The target is a DUF2141 domain-containing protein from Sphingomonadales.

Target sequence: MKRIARNHISLGMNISSSRASLASLAVVIASLGNPAVAEVVGADAAACSDPSAAAVRVHITGFKTGDGSVRVQAYGSNPADFLATGKWVRRVEVQLQGRRSLDVCLRLPHFGDYAVAVRHDANANRKSDWNDGGGFSRNPRLSLFHLKPAYADVAVTVSRDTPAIPIVMNYRQGFSIAPMRDAARR

Starting nanobody, numbered sequentially along the chain: QVQLQESGGGLVQAGGSLRLSCAASGRTESTSDYGWFRQAPGTEREFVAAIFVSSGSTYYADSVKGRFTISIDKAKNTVYLQMNSLKPEDTAVYYCAANVVRNMLDPEVYWGQGTQVTVSS

Predicted complex (target, then binder):
């Protein structure tokens, strides 16, 4: 890829200043000058470019398929709230639309400590099943009988300069829960 | 919502056999996997065996492979661990576990109270 676009219609004014009006060529060139930057998607996307907002970018990789939807949730600093029903402080949902990686911004109420959890509903049925994937900030190890990590193992401190939080998705593979490339054992 | 009750533990001599049972009750129809774990004094709980209910596939820790067999009687909602060729190092409290997954970020794992197995030399 690359992004696109083209251009534009060069419409009808014949003032040899097509060169001068192609100072707009610099605008087109500028939009072509950002190859390889992953698009940030979701309802909070603008917050990660807003210097007045508390926000964090989440970089999610390793989706088993490009199907279905992805839910990204942030939990605040109280460990008792982590993964408790309704205790998330921000939730963003997006359709995967064929992607195998995804960047999502989370607008946050303030800077501080957060845990980030990601769910991939791979068959879009909103029912939990083993086609679904999961991941957490700091990428802790998961296992078939221990799917909820401790808050302390997943918490990250979010500040204005915090880089994107990398999260690798885990899926069931036989009797293991792991990223798809680590599924050879267990 | 799932209750697990182990039974069948006891004292047995090395080389002997024992069969543990785990009776599951409550909302068992959504259980994806049953497992057996064990814990000796002063150690962490360790995996022994698991069965994937829908396929019957099984998986064992290397230390018990070939000696232990996990099985399930779906009509009785009961999981078994047949333990043969027992060794003193098999001495532990054995726990049954059930994994009822509703989504990966909200998993439900249930544990029994445990049953003591003591293997004398």
């Amino acid at each position: 890829m690359k992004r696109i676009a083209r251009n534009h219609i060069s419409l009808g004014m014949n003032i040899s200043s097509s060169r001068a009006s192609l100072a707009s060529l610099a605008v087109v060139i500028a939009s072509l000058g950002n190859p390889a930057v992953a698009e940030v998607v979701g309802a909070d996307a603008a917050a990660c470019s807003d210097p007045s907002a508390a926000a964090v970018r989440v970089h999610i990789t390793g989706f088993k398929t490009g199907d279905g939807s992805v839910r990204v949730q942030a939990y605040g600093s109280n460990p008792a709230d982590f993964l408790a029903t309704g205790k998330w402080v921000r939730r963003v949902e997006v359709q995967l639309q064929g992607r195998r990686s995804l960047d999502v911004c989370l607008r946050l109420p303030h800077f501080g400590d957060y845990a980030v959890a990601v769910r991939h509903d791979a068959n879009a049925n909103r029912k939990s099943d083993w086609n679904d994937g999961g991941g957490f900030s700091r990428n802790p190890r998961l296992s078939l009988f221990h799917l909820k990590p401790a808050y302390a193992d997943v918490a990250v401190t979010v500040s204005r300069d915090t880089p994107a939080i990398p999260i690798v998705m885990n899926y069931r593979q036989g009797f293991s829960i792991a990223p798809m490339r680590d599924a050879a054992r267990r | 919502q799932v209750q697990l009750q182990e039974s069948g533990g006891g004292l047995v001599q090395a080389g002997g056999s024992l069969r543990l049972s785990c009776a599951a009750s409550g909302r068992t129809e959504s259980t994806s996997d049953y497992g057996w774990f064990r814990q000796a004094p002063g150690t962490e709980r360790e995996f022994v065996a698991a069965i994937f209910v829908s396929s019957g596939s099984t998986y064992y820790a290397d230390s018990v492979k070939g000696r232990f067999t996990i099985s399930i009687d779906k009509a009785k909602n009961t999981v078994y661990l047949q333990m043969n060729s027992l060794k003193p190092e098999d001495t532990a409290v054995y726990y049954c576990a059930a994994n009822v997954v509703r989504n990966m970020l909200d998993p439900e794992v249930y544990w029994g109270q445990g049953t003591q197995v003591t293997v004398s030399s």

All structures here are computed, and every gain or loss in binding is a prediction that no experiment has checked.

## Mutant 1: F52→V

F52→V, in CDR2 of the nanobody, is predicted to diminish binding. The phenylalanine lies against the target's W130, R172 and F175, whereas valine reaches only F175. A broad ring is probably needed to span these aromatic and arginine side chains. The starting design remains the reference, against which the next mutant is judged.

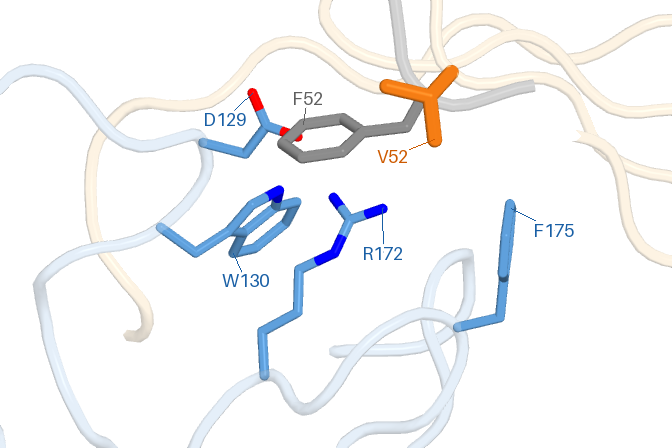
F52→V near target D129, W130, R172 and F175, with the old side chain gray, the new one orange and target residues blue. Only one of the repeated predictions is pictured each time, with dashes for its possible hydrogen bonds; the text goes by what most predictions agree on, which may be fewer bonds.

## Mutant 2: V101→M

With V101→M in CDR3, the modelled interface is essentially unchanged. Methionine keeps valine's contact with target W130 and extends to L147, but the extra reach brings no clear benefit, and valine stays.

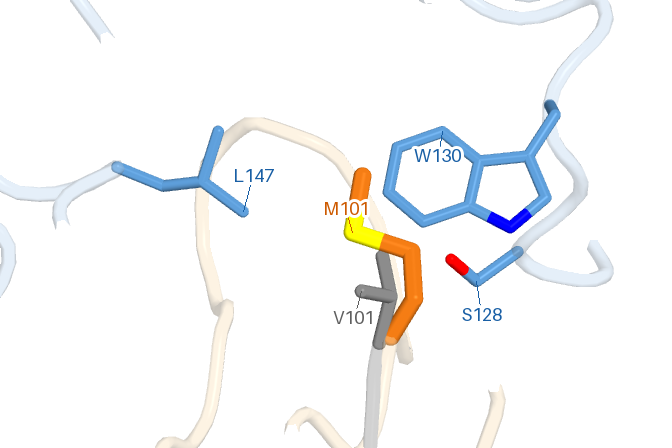
V101→M beside target S128, W130 and L147.

## Mutant 3: A50→V

A50→V in CDR2 is predicted to diminish binding sharply. Alanine rests on target F175, and valine touches F145 as well. Around it, though, the nanobody's D33 loses L144 and F145 and its S57 loses F175, even as F52 picks up L144. The space seems too tight for a branched side chain, so the edit is dropped.

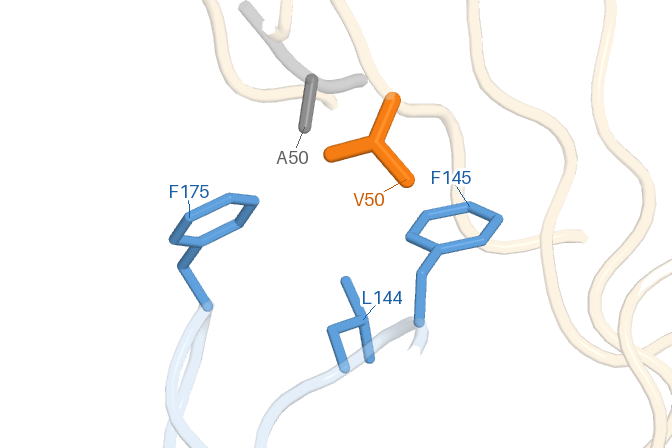
A50→V with target L144, F145 and F175.

## Mutant 4: D33→E, V101→P, M104→F

Combining D33→E in CDR1 with V101→P and M104→F in CDR3, the modelled interface deteriorates severely. In the reference, D33 forms a salt bridge to target R172 and touches L144 and F145, V101 meets W130, and M104 covers G133, G134 and L147. The mutant cannot be placed reliably on the target, so there are no new contacts to read and no single edit to blame. None is kept.

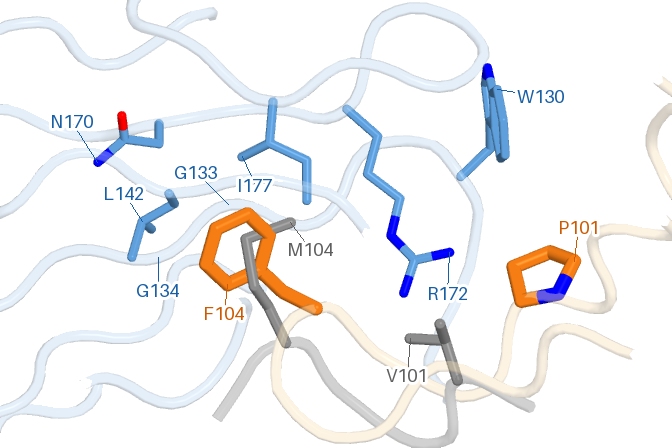
M104→F and V101→P with target W130, G133, G134, L142, N170, R172 and I177.

## Mutant 5: S32→N, D33→A, M104→F

Together, S32→N and D33→A in CDR1 and M104→F in CDR3 are predicted to boost binding. N32 stays against target W130 without serine's hydrogen bond, and A33 gives up the salt bridge to R172 while only grazing L144 and F145. F104 keeps methionine's contacts and adds D132, L142 and I177. Nearby, the nanobody's A50 gains F145, and F52 trades W130 for L144 and G174.

Lacking side chains, target G133 and G134 plausibly offer a flat bed for a ring, although the credit cannot be divided among the edits. Evidently the salt bridge is dispensable in this combination, and F104 alone is unlikely to explain mutant 4. This becomes the reference.

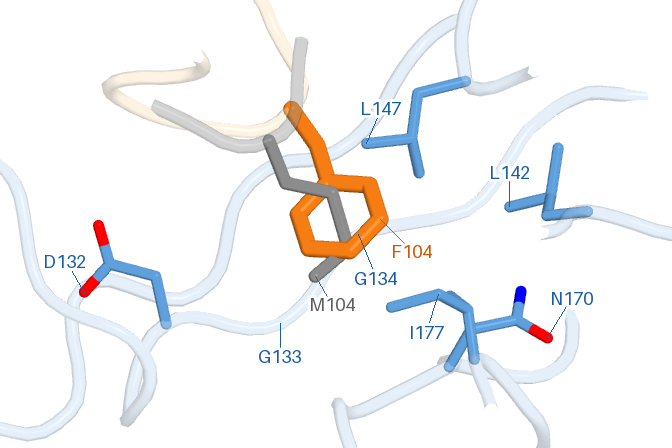
M104→F among target D132, G133, G134, L142, L147, N170 and I177.

## Mutant 6: N99→L

The modelled interface improves with N99→L in CDR3. Asparagine touches target W130 and F145 and hydrogen-bonds to the backbone of L144. Leucine, similar in shape but nonpolar, forgoes that bond and nestles against L144 and F145, which likely suits these hydrophobic neighbours better. Other contacts shift both ways, with the nanobody's F104 gaining N170 and L105 gaining L83 while S57 loses F175. L99 joins the reference.

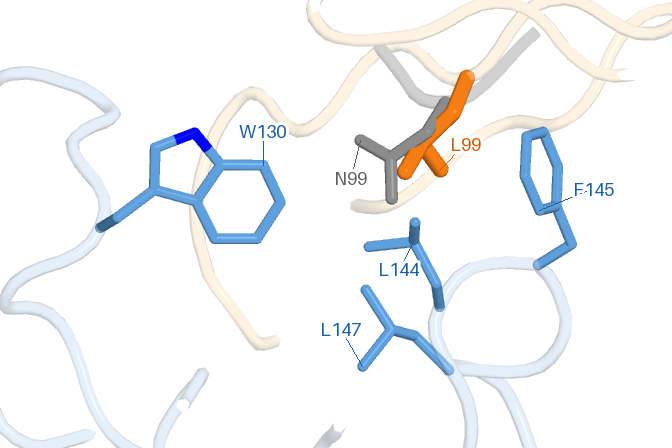
N99→L with target W130, L144, F145 and L147.

## Mutant 7: F104→I

F104→I in CDR3 is predicted to diminish binding. Isoleucine still sits on target D132, G133 and G134 but falls short of L142, L147, N170 and I177, and the neighbouring L105 loses target L83. Being hydrophobic is apparently not enough without the ring's reach. F104 is retained.

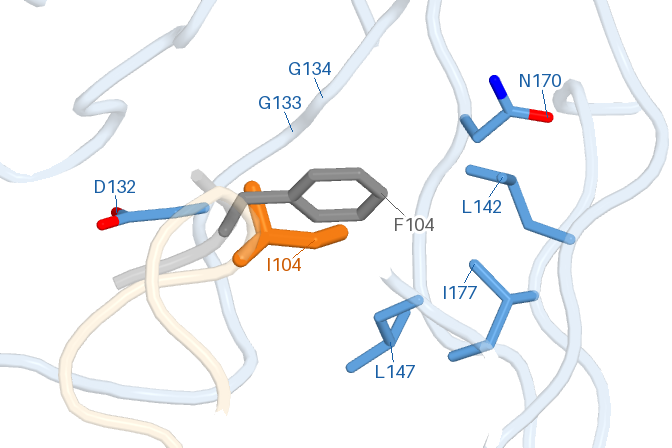
F104→I with target D132, G133, G134, L142, L147, N170 and I177.

## Mutant 8: Y34→M

Y34→M in CDR1 leaves predicted binding about where it was. Either side chain merely brushes target F145, so this position seems to contribute little directly. The nanobody's F52 loses W130 at no evident cost, and the reference keeps tyrosine.

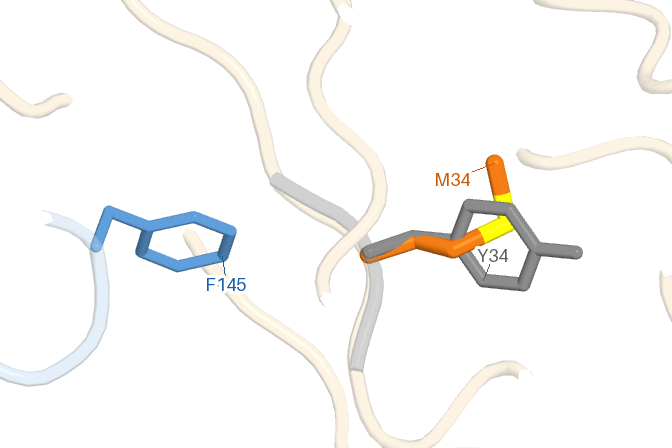
Y34→M near target F145.

## Mutant 9: Y59→I

After Y59→I in CDR2, the modelled interface holds steady. Isoleucine leans on target F175 as tyrosine does, suggesting that this contact needs neither the ring nor its hydroxyl. The nanobody's A50 and S57 regain F145 and F175 respectively, while R102 loses a backbone hydrogen bond to target S128. The edit is not adopted.

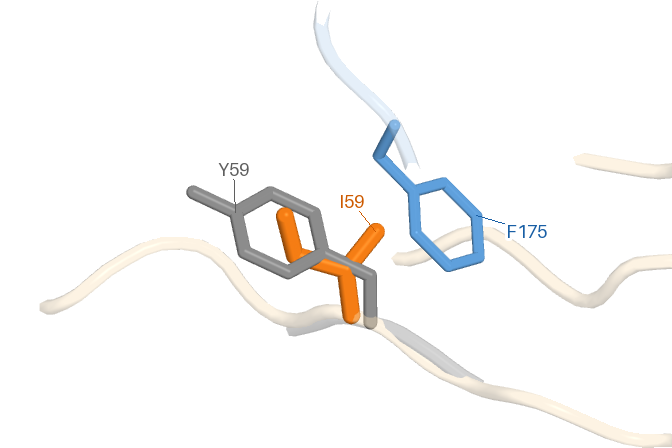
Y59→I against target F175.

## Mutant 10: L99→V

With L99→V in CDR3, the modelled interface deteriorates. Valine touches target L144 and F145 just as leucine does, so its contacts alone do not explain the result. The shorter side chain may fill the space less well, and the nanobody's V101 loses a backbone hydrogen bond to target S128. Leucine stays.

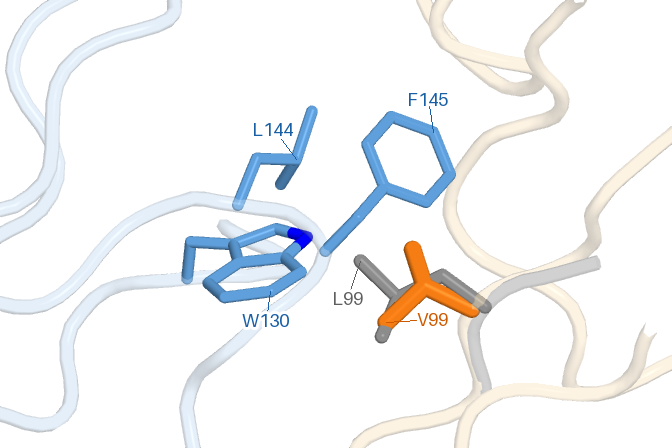
L99→V with target W130, L144 and F145.

## Mutant 11: L99→I

L99→I, at the same CDR3 position, is also predicted to diminish binding. Isoleucine keeps target F145 but loses L144, while the nanobody's F52 loses G174 and R102 loses its backbone hydrogen bond to S128. Since isoleucine is as large as leucine, shape looks important: both isoleucine and valine branch right beside the backbone, which may fit this site poorly. The reference is unchanged.

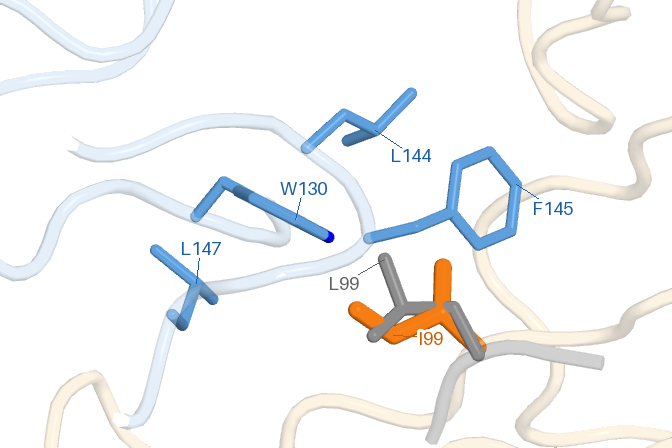
L99→I with target W130, L144, F145 and L147.

## Mutant 12: P107→S

P107→S in CDR3 is predicted to boost binding. Proline's contact with target L147 gives way to a backbone hydrogen bond with K148, and the nanobody's E108 now forms a salt bridge to that lysine. Removing the proline ring may free the loop to make these polar contacts, so the benefit need not come from serine's hydroxyl. This mutant is the new reference.

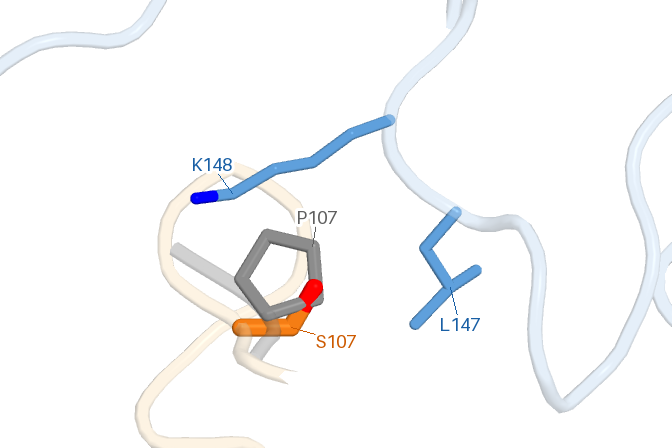
P107→S beside target L147 and K148.

## Mutant 13: G35→M, F104→D, S107→Y

When G35→M in CDR1 is combined with F104→D and S107→Y in CDR3, the modelled interface deteriorates drastically. No trustworthy complex emerges, so any explanation rests on the reference. Methionine adds bulk where glycine skims target F145, aspartate puts a negative charge near D132 in place of a well-packed ring, and tyrosine could disturb the backbone bond to K148. Their effects cannot be separated, and all are discarded.

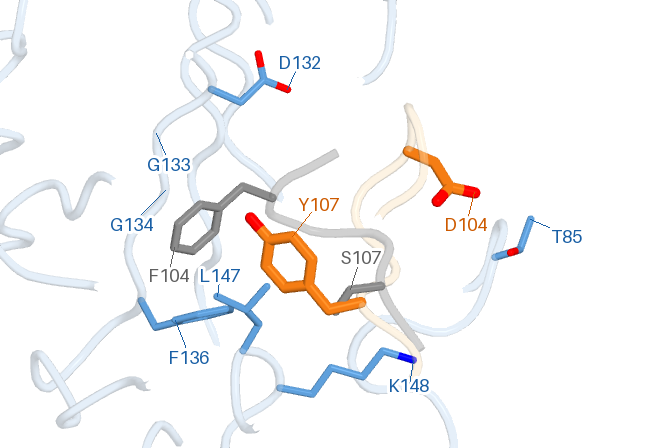
F104→D and S107→Y, laid onto the reference's pose, with target T85, D132, G133, G134, F136, L147 and K148.

## Mutant 14: F104→T

Predicted binding is diminished by F104→T in CDR3. Threonine touches target D132 and G133 and hydrogen-bonds to the G133 backbone, but abandons G134, L142, L147, N170 and I177. As with isoleucine, the nanobody's L105 loses L83. A new hydrogen bond apparently cannot replace the surface the ring covers, and F104 stays.

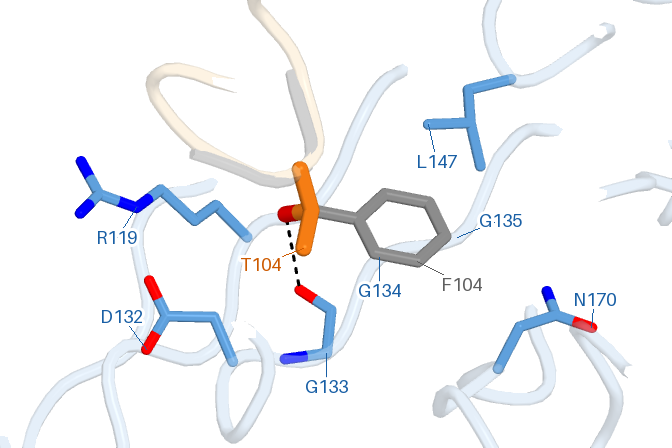
F104→T with target R119, D132, G133, G134, G135, L147 and N170.

## Mutant 15: G35→V

G35→V in CDR1 is predicted to diminish binding greatly. Valine presses on target F145, which glycine only skims. The nanobody's A97 then loses F145, L99 loses W130 and S57 loses F175, and new contacts from F47, Y59 and V101 do not compensate. Glycine probably leaves room for the F145 ring, which may also bear on the methionine in mutant 13. The edit is rejected.

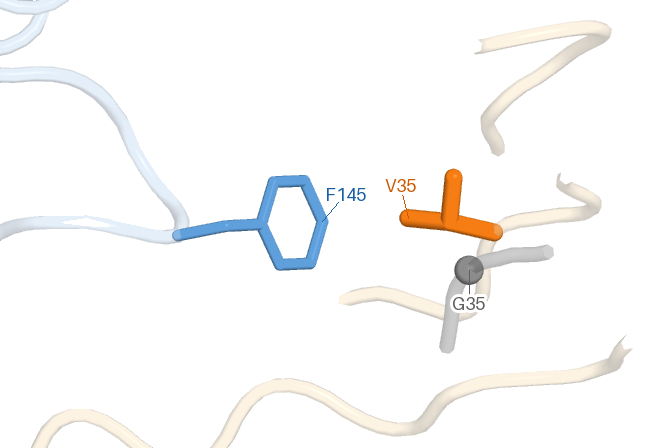
G35→V next to target F145.

## What the target wants

The best design is mutant 12, carrying S32→N, D33→A, N99→L, M104→F and P107→S. It is modelled with confidence and predicted to bind much better than the starting nanobody.

Final sequence: QVQLQESGGGLVQAGGSLRLSCAASGRTESTNAYGWFRQAPGTEREFVAAIFVSSGSTYYADSVKGRFTISIDKAKNTVYLQMNSLKPEDTAVYYCAALVVRNFLDSEVYWGQGTQVTVSS

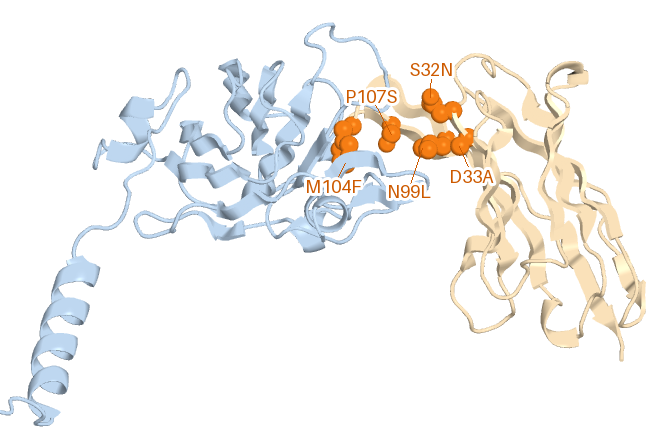
The final complex, with the target pale blue, the nanobody pale orange and side chains that differ from the start as orange spheres.

The predictions favor a largely hydrophobic interface built around the target's exposed loops. Target F145 is surrounded by the nanobody's F37, A50, A97, L99 and V109, and target F175 by A50, F52, S57 and Y59. Within this arrangement, they favor phenylalanine at 52, leucine at 99, and very small residues at 35 and 50. In CDR3, F104 spreads over target G133 and G134 to L142, L147 and I177, while L105 rests on the strand surface at A117 to R119 and F136. Serine in place of proline at 107 accompanies polar contacts from S107 and E108 to target K148.

Nanobody positions 34, 59 and 101 tolerate the hydrophobic swaps tried singly. The changes to avoid, by these predictions, are added bulk at 35 or 50, valine or isoleucine at 99, and smaller side chains in place of the rings at 52 and 104.